The binder covers a largely hydrophobic surface of a bacterial VWA domain-containing protein: an exposed β-strand and the helices flanking it. This 63-residue minibinder pairs its first strand with the target's strand and lays its first helix alongside.

Target sequence: MFGSIPPTLTKDPVMTSDLDAVAFAVNPEPRCACLLVLDVSGSMEGERIDALNEGLQVFQDALRQDELAAKRVEVGILSFGDSVRIVQDFVTADEFVAPTLVADGVTPMGEAVEQGLDMIEARKRVYDANGIAFSSTVPGSS

Starting binder: MTLFERIAEIAAKAGGELFIMQGEDYIDIYPIDDKGNIYRIRIDKNLPDDIRDAVFEPIENKQ

Predicted complex (target, then binder):
Amino acid sequence: MFGSIPPTLTKDPVMTSDLDAVAFAVNPEPRCACLLVLDVSGSMEGERIDALNEGLQVFQDALRQDELAAKRVEVGILSFGDSVRIVQDFVTADEFVAPTLVADGVTPMGEAVEQGLDMIEARKRVYDANGIAFSSTVPGSS
Amino acid sequence: MTLFERIAEIAAKAGGELFIMQGEDYIDIYPIDDKGNIYRIRIDKNLPDDIRDAVFEPIENKQ
Repeated sequence: MFGSIPPTLTKDPVMTSDLDAVAFAVNPEPRCACLLVLDVSGSMEGERIDALNEGLQVFQDALRQDELAAKRVEVGILSFGDSVRIVQDFVTADEFVAPTLVADGVTPMGEAVEQGLDMIEARKRVYDANGIAFSSTVPGSS
Repeated sequence: MTLFERIAEIAAKAGGELFIMQGEDYIDIYPIDDKGNIYRIRIDKNLPDDIRDAVFEPIENKQ
């Protein structure tokens, strides 16, 4: 820790907290946390992983075209293959950039589910800490 | 492929947190309401588009 230097050097799970605070100040819309938990095990190799990667591009584009969703939906990505990995921490849909995933390994799906639920819960605590509503919930669909 | 476009529509309309599990042949969508109830909607990735679209229409599980 560098004393009076801003905590941009913080290494804990909230190391993006300054970026979050700015994002929430600029965009105080309620949030909906959307977590994708993606199988990238070896059986996905070939056409399946290619279709997934193309699908993620379509997902990105579709969310960005919806003006309200672009501000309210946050997207996080876990993958499970040889291990469970955080591919993308939660960001608003307008900042979400679809990754290109590679298939490899074998990992039990249950571990990914457990970590994914923990991620959602942690993000809800970040929303609470910043005064962002997260169960207000009828985007512009009406 | 329209599947992920439809999933984006679900995400845009979500009433709470959304947990989406993608596997080899299925996508499972788990809406999580503000009371922590978890629901499951399973989408077979191999179904024709018009059948998959019909599955999305009544996606909210209202009593």

Each variant is built on the best design so far, the parent sequence. All structures and binding effects here are computed estimates, which only experiments could confirm.

## Tryptophans at 8 and 17

A8->W/E17->W is predicted to be severely damaging. The binder's A8 sits against target F59 and L63, and its E17 against target I120 and K124. The variant cannot be placed reliably; crowding at position 8 is plausible, but either change could be responsible.

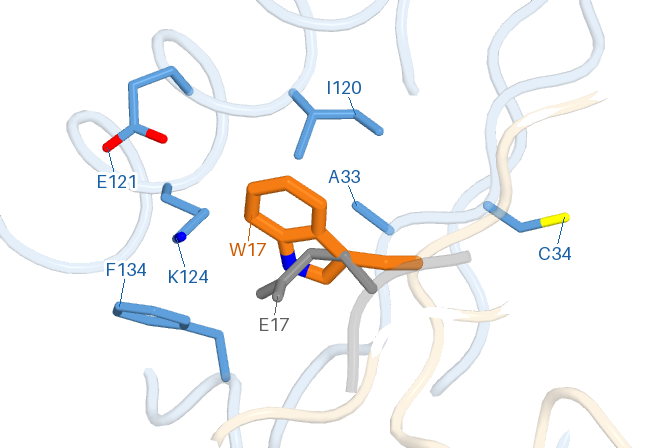
E17->W laid onto the earlier pose, with the old side chain gray, the new one orange, and target residues including I120 and K124 blue. Only one of the repeated predictions is pictured each time, with dashes for its possible hydrogen bonds; the text goes by what most predictions agree on, which may be fewer bonds.

## Positions 8, 16 and 18

A8->V/G16->N/L18->I comes out far behind in the prediction. The binder's L18 normally pairs its backbone with target A33 and L35, while G16 grazes target C32. Valine adds bulk at position 8 and suits helices poorly, but without a dependable pose the cause stays open.

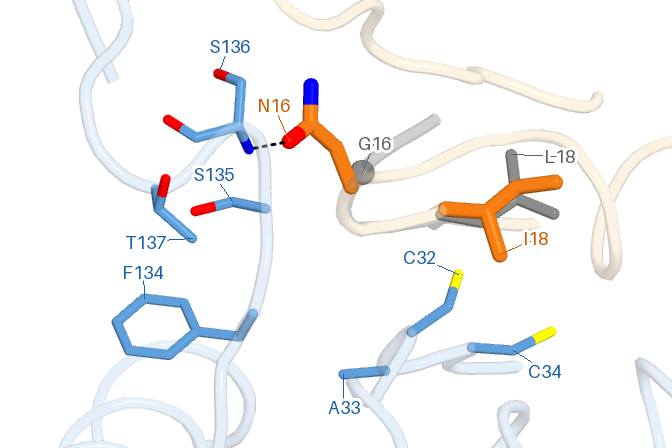
L18->I and G16->N near target C32, A33 and C34.

## Positions 19, 20 and 25

F19->Y/I20->V/D25->G gives a large predicted loss, with no trustworthy pose. The changes add a hydroxyl to a ring lying among target V37, V113 and L117, trim a side chain touching target L36, and remove a salt bridge to target R48. Any of these might contribute.

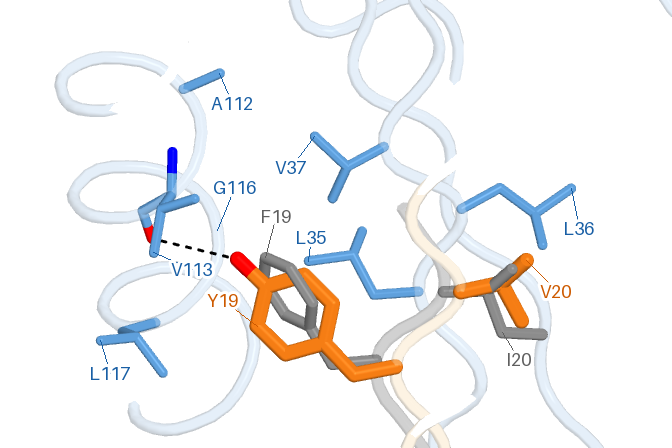
F19->Y and I20->V with target L36, V37, V113 and L117.

## An isoleucine and two lysines

G16->I/E24->K/D34->K is predicted to be advantageous and becomes the parent sequence. Binder E24 sits close to another acid, target D39; lysine removes that likely repulsion and rests against target S43, M44 and R48. The new I16 and K34 both meet target S135, so the credit cannot be assigned to one change.

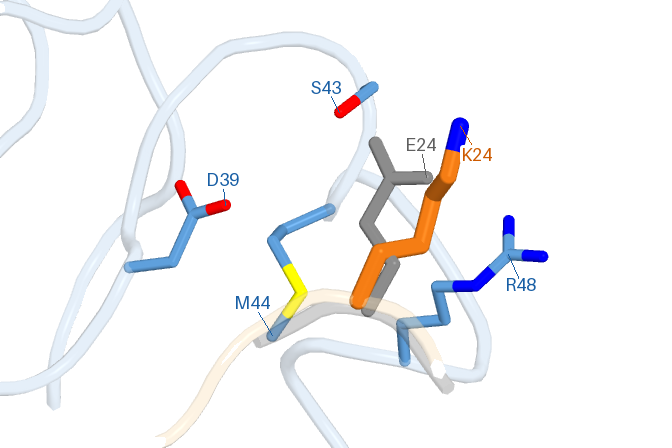
E24->K beside target D39, S43, M44 and R48.

## Positions 15 and 22

G15->Q/Q22->R falls far behind in the prediction. Binder R22 keeps the backbone pairing with target V37 and D39 but loses target L52, perhaps because a long, charged side chain suits that nonpolar spot poorly. Position 15 also trades its backbone hydrogen bond with target S136 for one with S135.

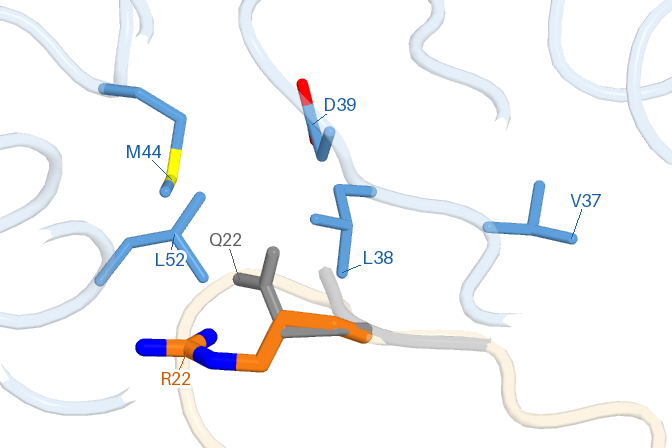
Q22->R among target V37, L38, D39 and L52.

## Positions 5, 14 and 16

E5->Q/A14->P/I16->V is a predicted loss. Binder Q5 still touches target V58, but V16 gives up target S135, and neighbouring E17 loses its hydrogen bond to target A33. Proline may distort the helix end, or valine may simply be too short.

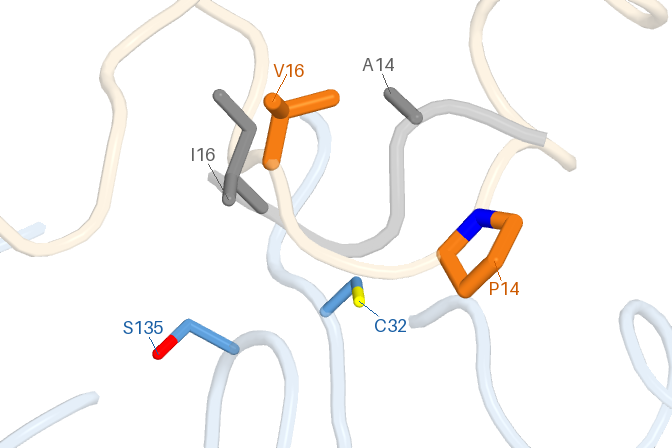
I16->V and A14->P with target C32 and S135.

## Leucines at 17 and 19

E17->L/F19->L comes out level in the prediction and is not kept. Binder position 17 lets go of the target, and L19 meets target L36 instead of the V37, V113 and L117 patch. Because the binder adopts a different pose, this says little about either leucine in the original arrangement.

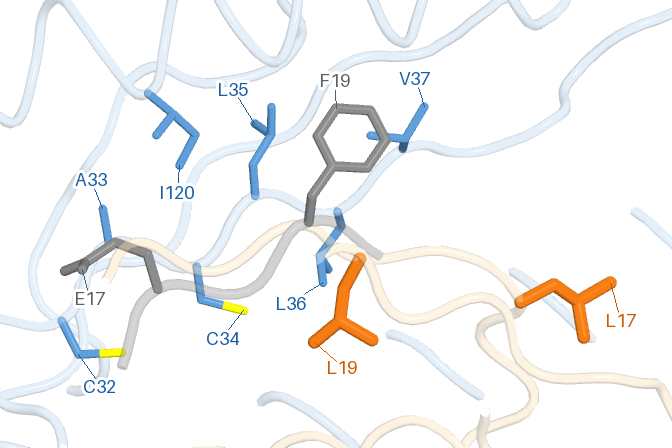
F19->L and E17->L with target A33, L35, L36 and V37.

## Positions 4, 24 and 32

F4->W/K24->Y/I32->R is predicted to be damaging. Binder W4 additionally reaches target L36 and L56, Y24 hydrogen-bonds to target R48, and R32 forms a salt bridge with target E121. However, R32 also approaches the positive target K124, and binder E17 loses its bond to target A33, which may outweigh the added contacts.

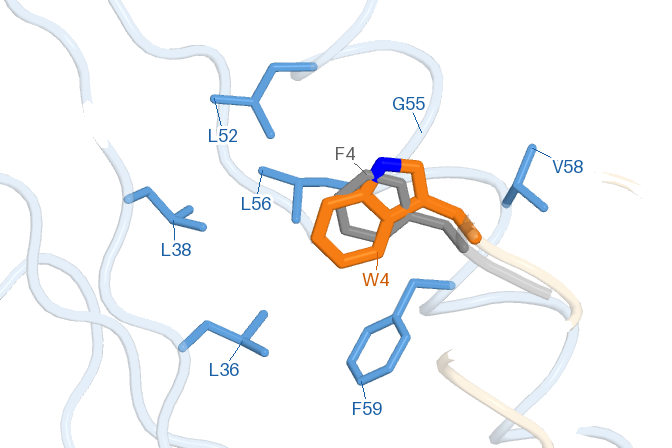
F4->W against target L36, L52, L56 and F59.

## Positions 19, 21 and 22

F19->L/M21->L/Q22->V brings a predicted gain and is carried forward. Binder L19 retains target V37, G116, L117 and I120, while L21 adds target M109 and V113 to its contacts with V37 and F80. Binder V22 preserves the backbone pairing. Valine's preference for strands and a closer fit of the leucines could both help.

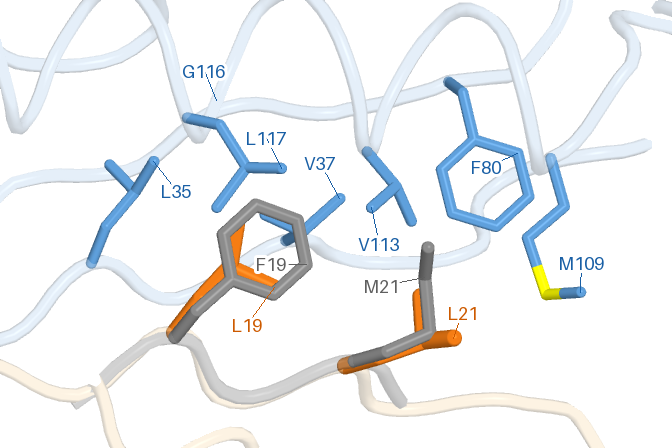
F19->L and M21->L facing target V37, F80, M109, V113 and L117.

## Positions 15 and 62

G15->D/K62->R is predicted to be tolerated, leaving the parent sequence unchanged. Binder D15 loses the backbone bond to target S136, which suggests that bond is dispensable. Position 62 makes no lasting contact with either side chain.

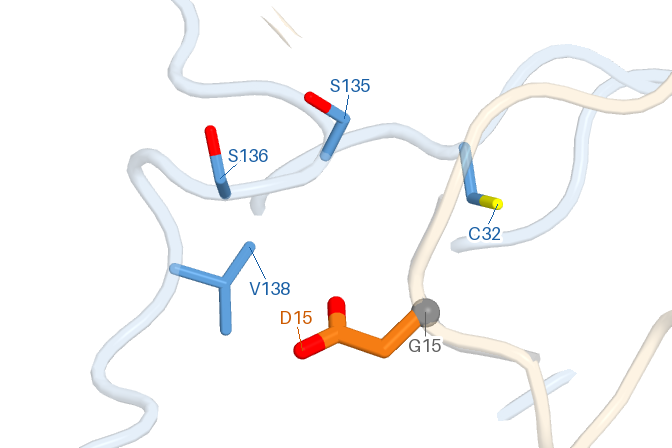
G15->D near target C32, S135 and S136.

## Positions 17, 22 and 24

E17->L/V22->N/K24->P produces a large predicted loss. The binder docks differently: L17 is disengaged, N22 pairs with target A33 instead of V37 and D39, and P24 lands on target F134 and S136. Removing polar anchors at both ends of the strand may free it to leave its register.

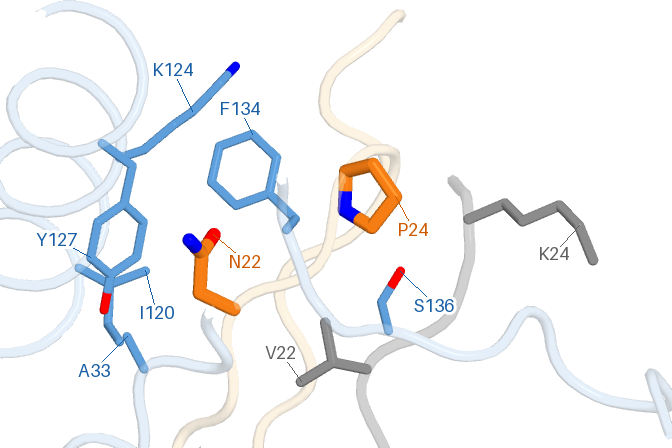
V22->N and K24->P near target A33, I120, F134 and S136, with the old binder laid onto the new pose.

## Positions 12, 34 and 62

A12->S/K34->R/K62->M is neutral in the prediction and is not retained. Binder S12 only brushes the target, R34 meets target S135 just as lysine does, and M62 has no steady partner, so the interface hardly changes.

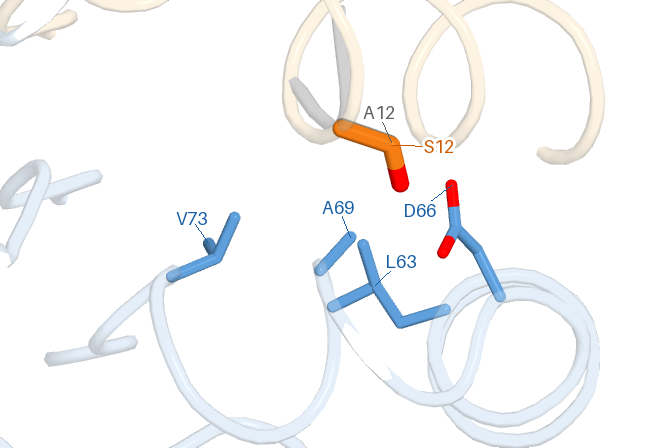
A12->S near target L63, D66, A69 and V73.

## Positions 5, 17 and 21

E5->F/E17->S/L21->E is predicted to be strongly damaging. The pose shifts, with binder position 5 moving from target V58 to A62 and D66. Binder S17 keeps the bond to target A33 but loses target I120 and K124. Placing E21's charge against nonpolar target V37, F80 and V113 is probably costly, though it is not tested alone.

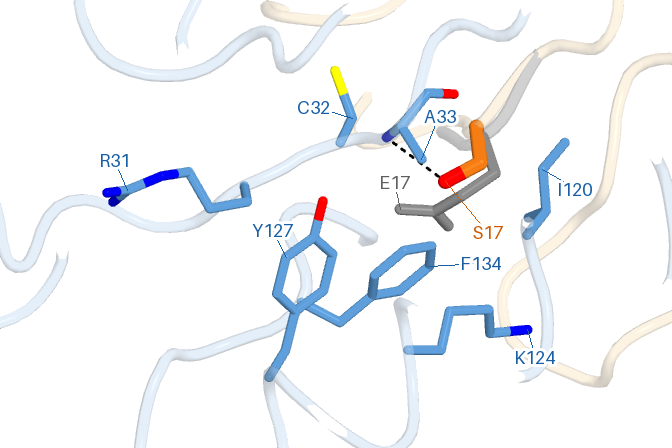
E17->S with target A33, I120, K124 and F134.

## Positions 25 and 62

D25->E/K62->R comes out ahead in the prediction and becomes the parent sequence. Binder E25 keeps the salt bridge to target R48, and neighbouring K24 gains a hydrogen bond to target S41. Since R62 has no steady contact and appears earlier in a neutral variant, the longer acid is the likelier cause, perhaps by letting the loop settle.

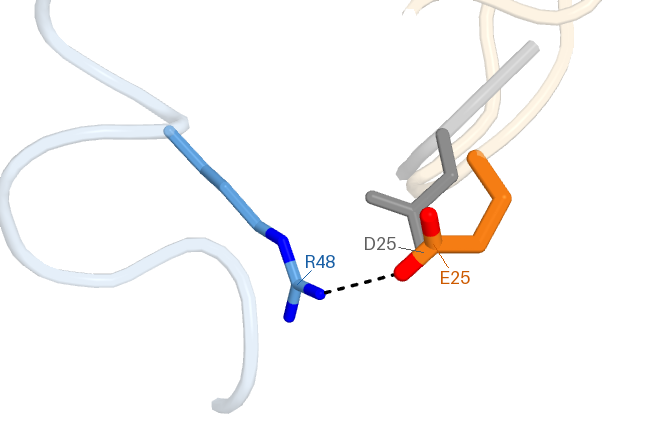
D25->E beside target R48.

## Positions 15 and 24

G15->T/K24->Q is predicted to be tolerated but is not adopted. Binder Q24 replaces lysine's salt bridge to target D39 with a hydrogen bond and also bonds to target S41, S43 and R48, apparently an even exchange. Position 15 remains peripheral.

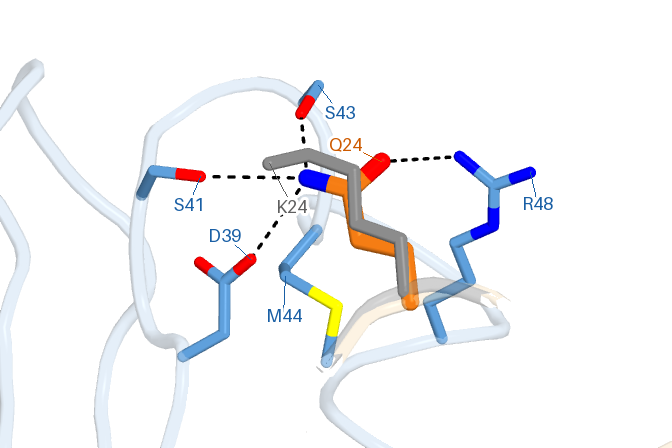
K24->Q among target D39, S41, S43 and R48.

## Positions 4, 18 and 19

F4->L/L18->F/L19->F lands far behind in the prediction, without a reliable pose. It shrinks the side chain covering target L52, G55 and V58 and enlarges two on the pairing strand. Earlier parent sequences accommodate F19, so suspicion falls more on the other changes or on the combination.

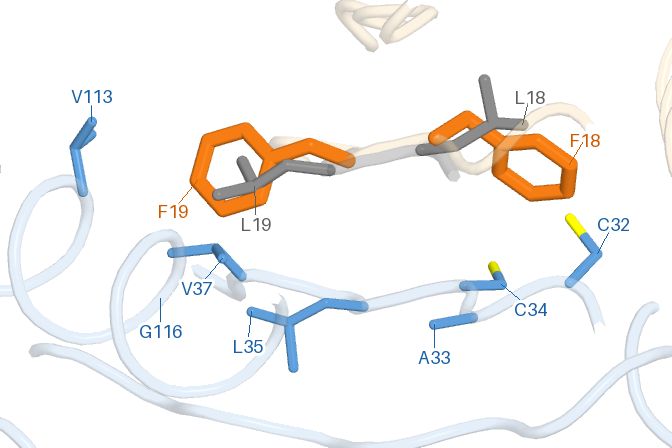
L19->F and L18->F with target A33, C34, L35 and V37.

## What the target favors

The best design comes from the D25->E/K62->R variant and is far ahead of the start in the prediction, with a confidently modelled interface. Altogether it carries G16->I/F19->L/M21->L/Q22->V/E24->K/D25->E/D34->K/K62->R.

Final binder: MTLFERIAEIAAKAGIELLILVGKEYIDIYPIDKKGNIYRIRIDKNLPDDIRDAVFEPIENRQ

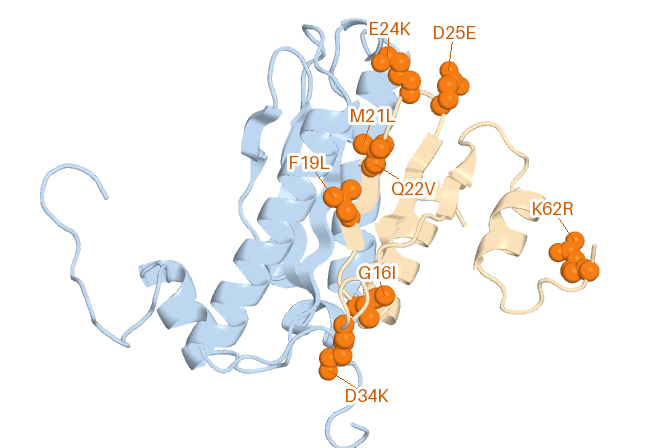
The final complex, with the target pale blue, the binder pale orange, and side chains that differ from the start as orange spheres.

The predictions favor a binder strand whose positions 18, 20 and 22 pair with the target backbone from A33 to D39. Its side chains are best aliphatic and moderate in size, with leucines at 19 and 21 covering the patch around target V37, F80, V113 and L117. On the binder helix, F4, I7 and the small A8 and A11 cover the target face from L52 to L63.

At the strand's ends, the predictions favor polar anchors: E17 bonding to target A33 and S135, lysine or glutamine at 24 near target D39, and glutamate at 25 opposite target R48. They argue against charge at 21 or 22, an acid or proline at 24, proline at 14, and extra bulk at 8, although each of those warnings comes from changes made in combination.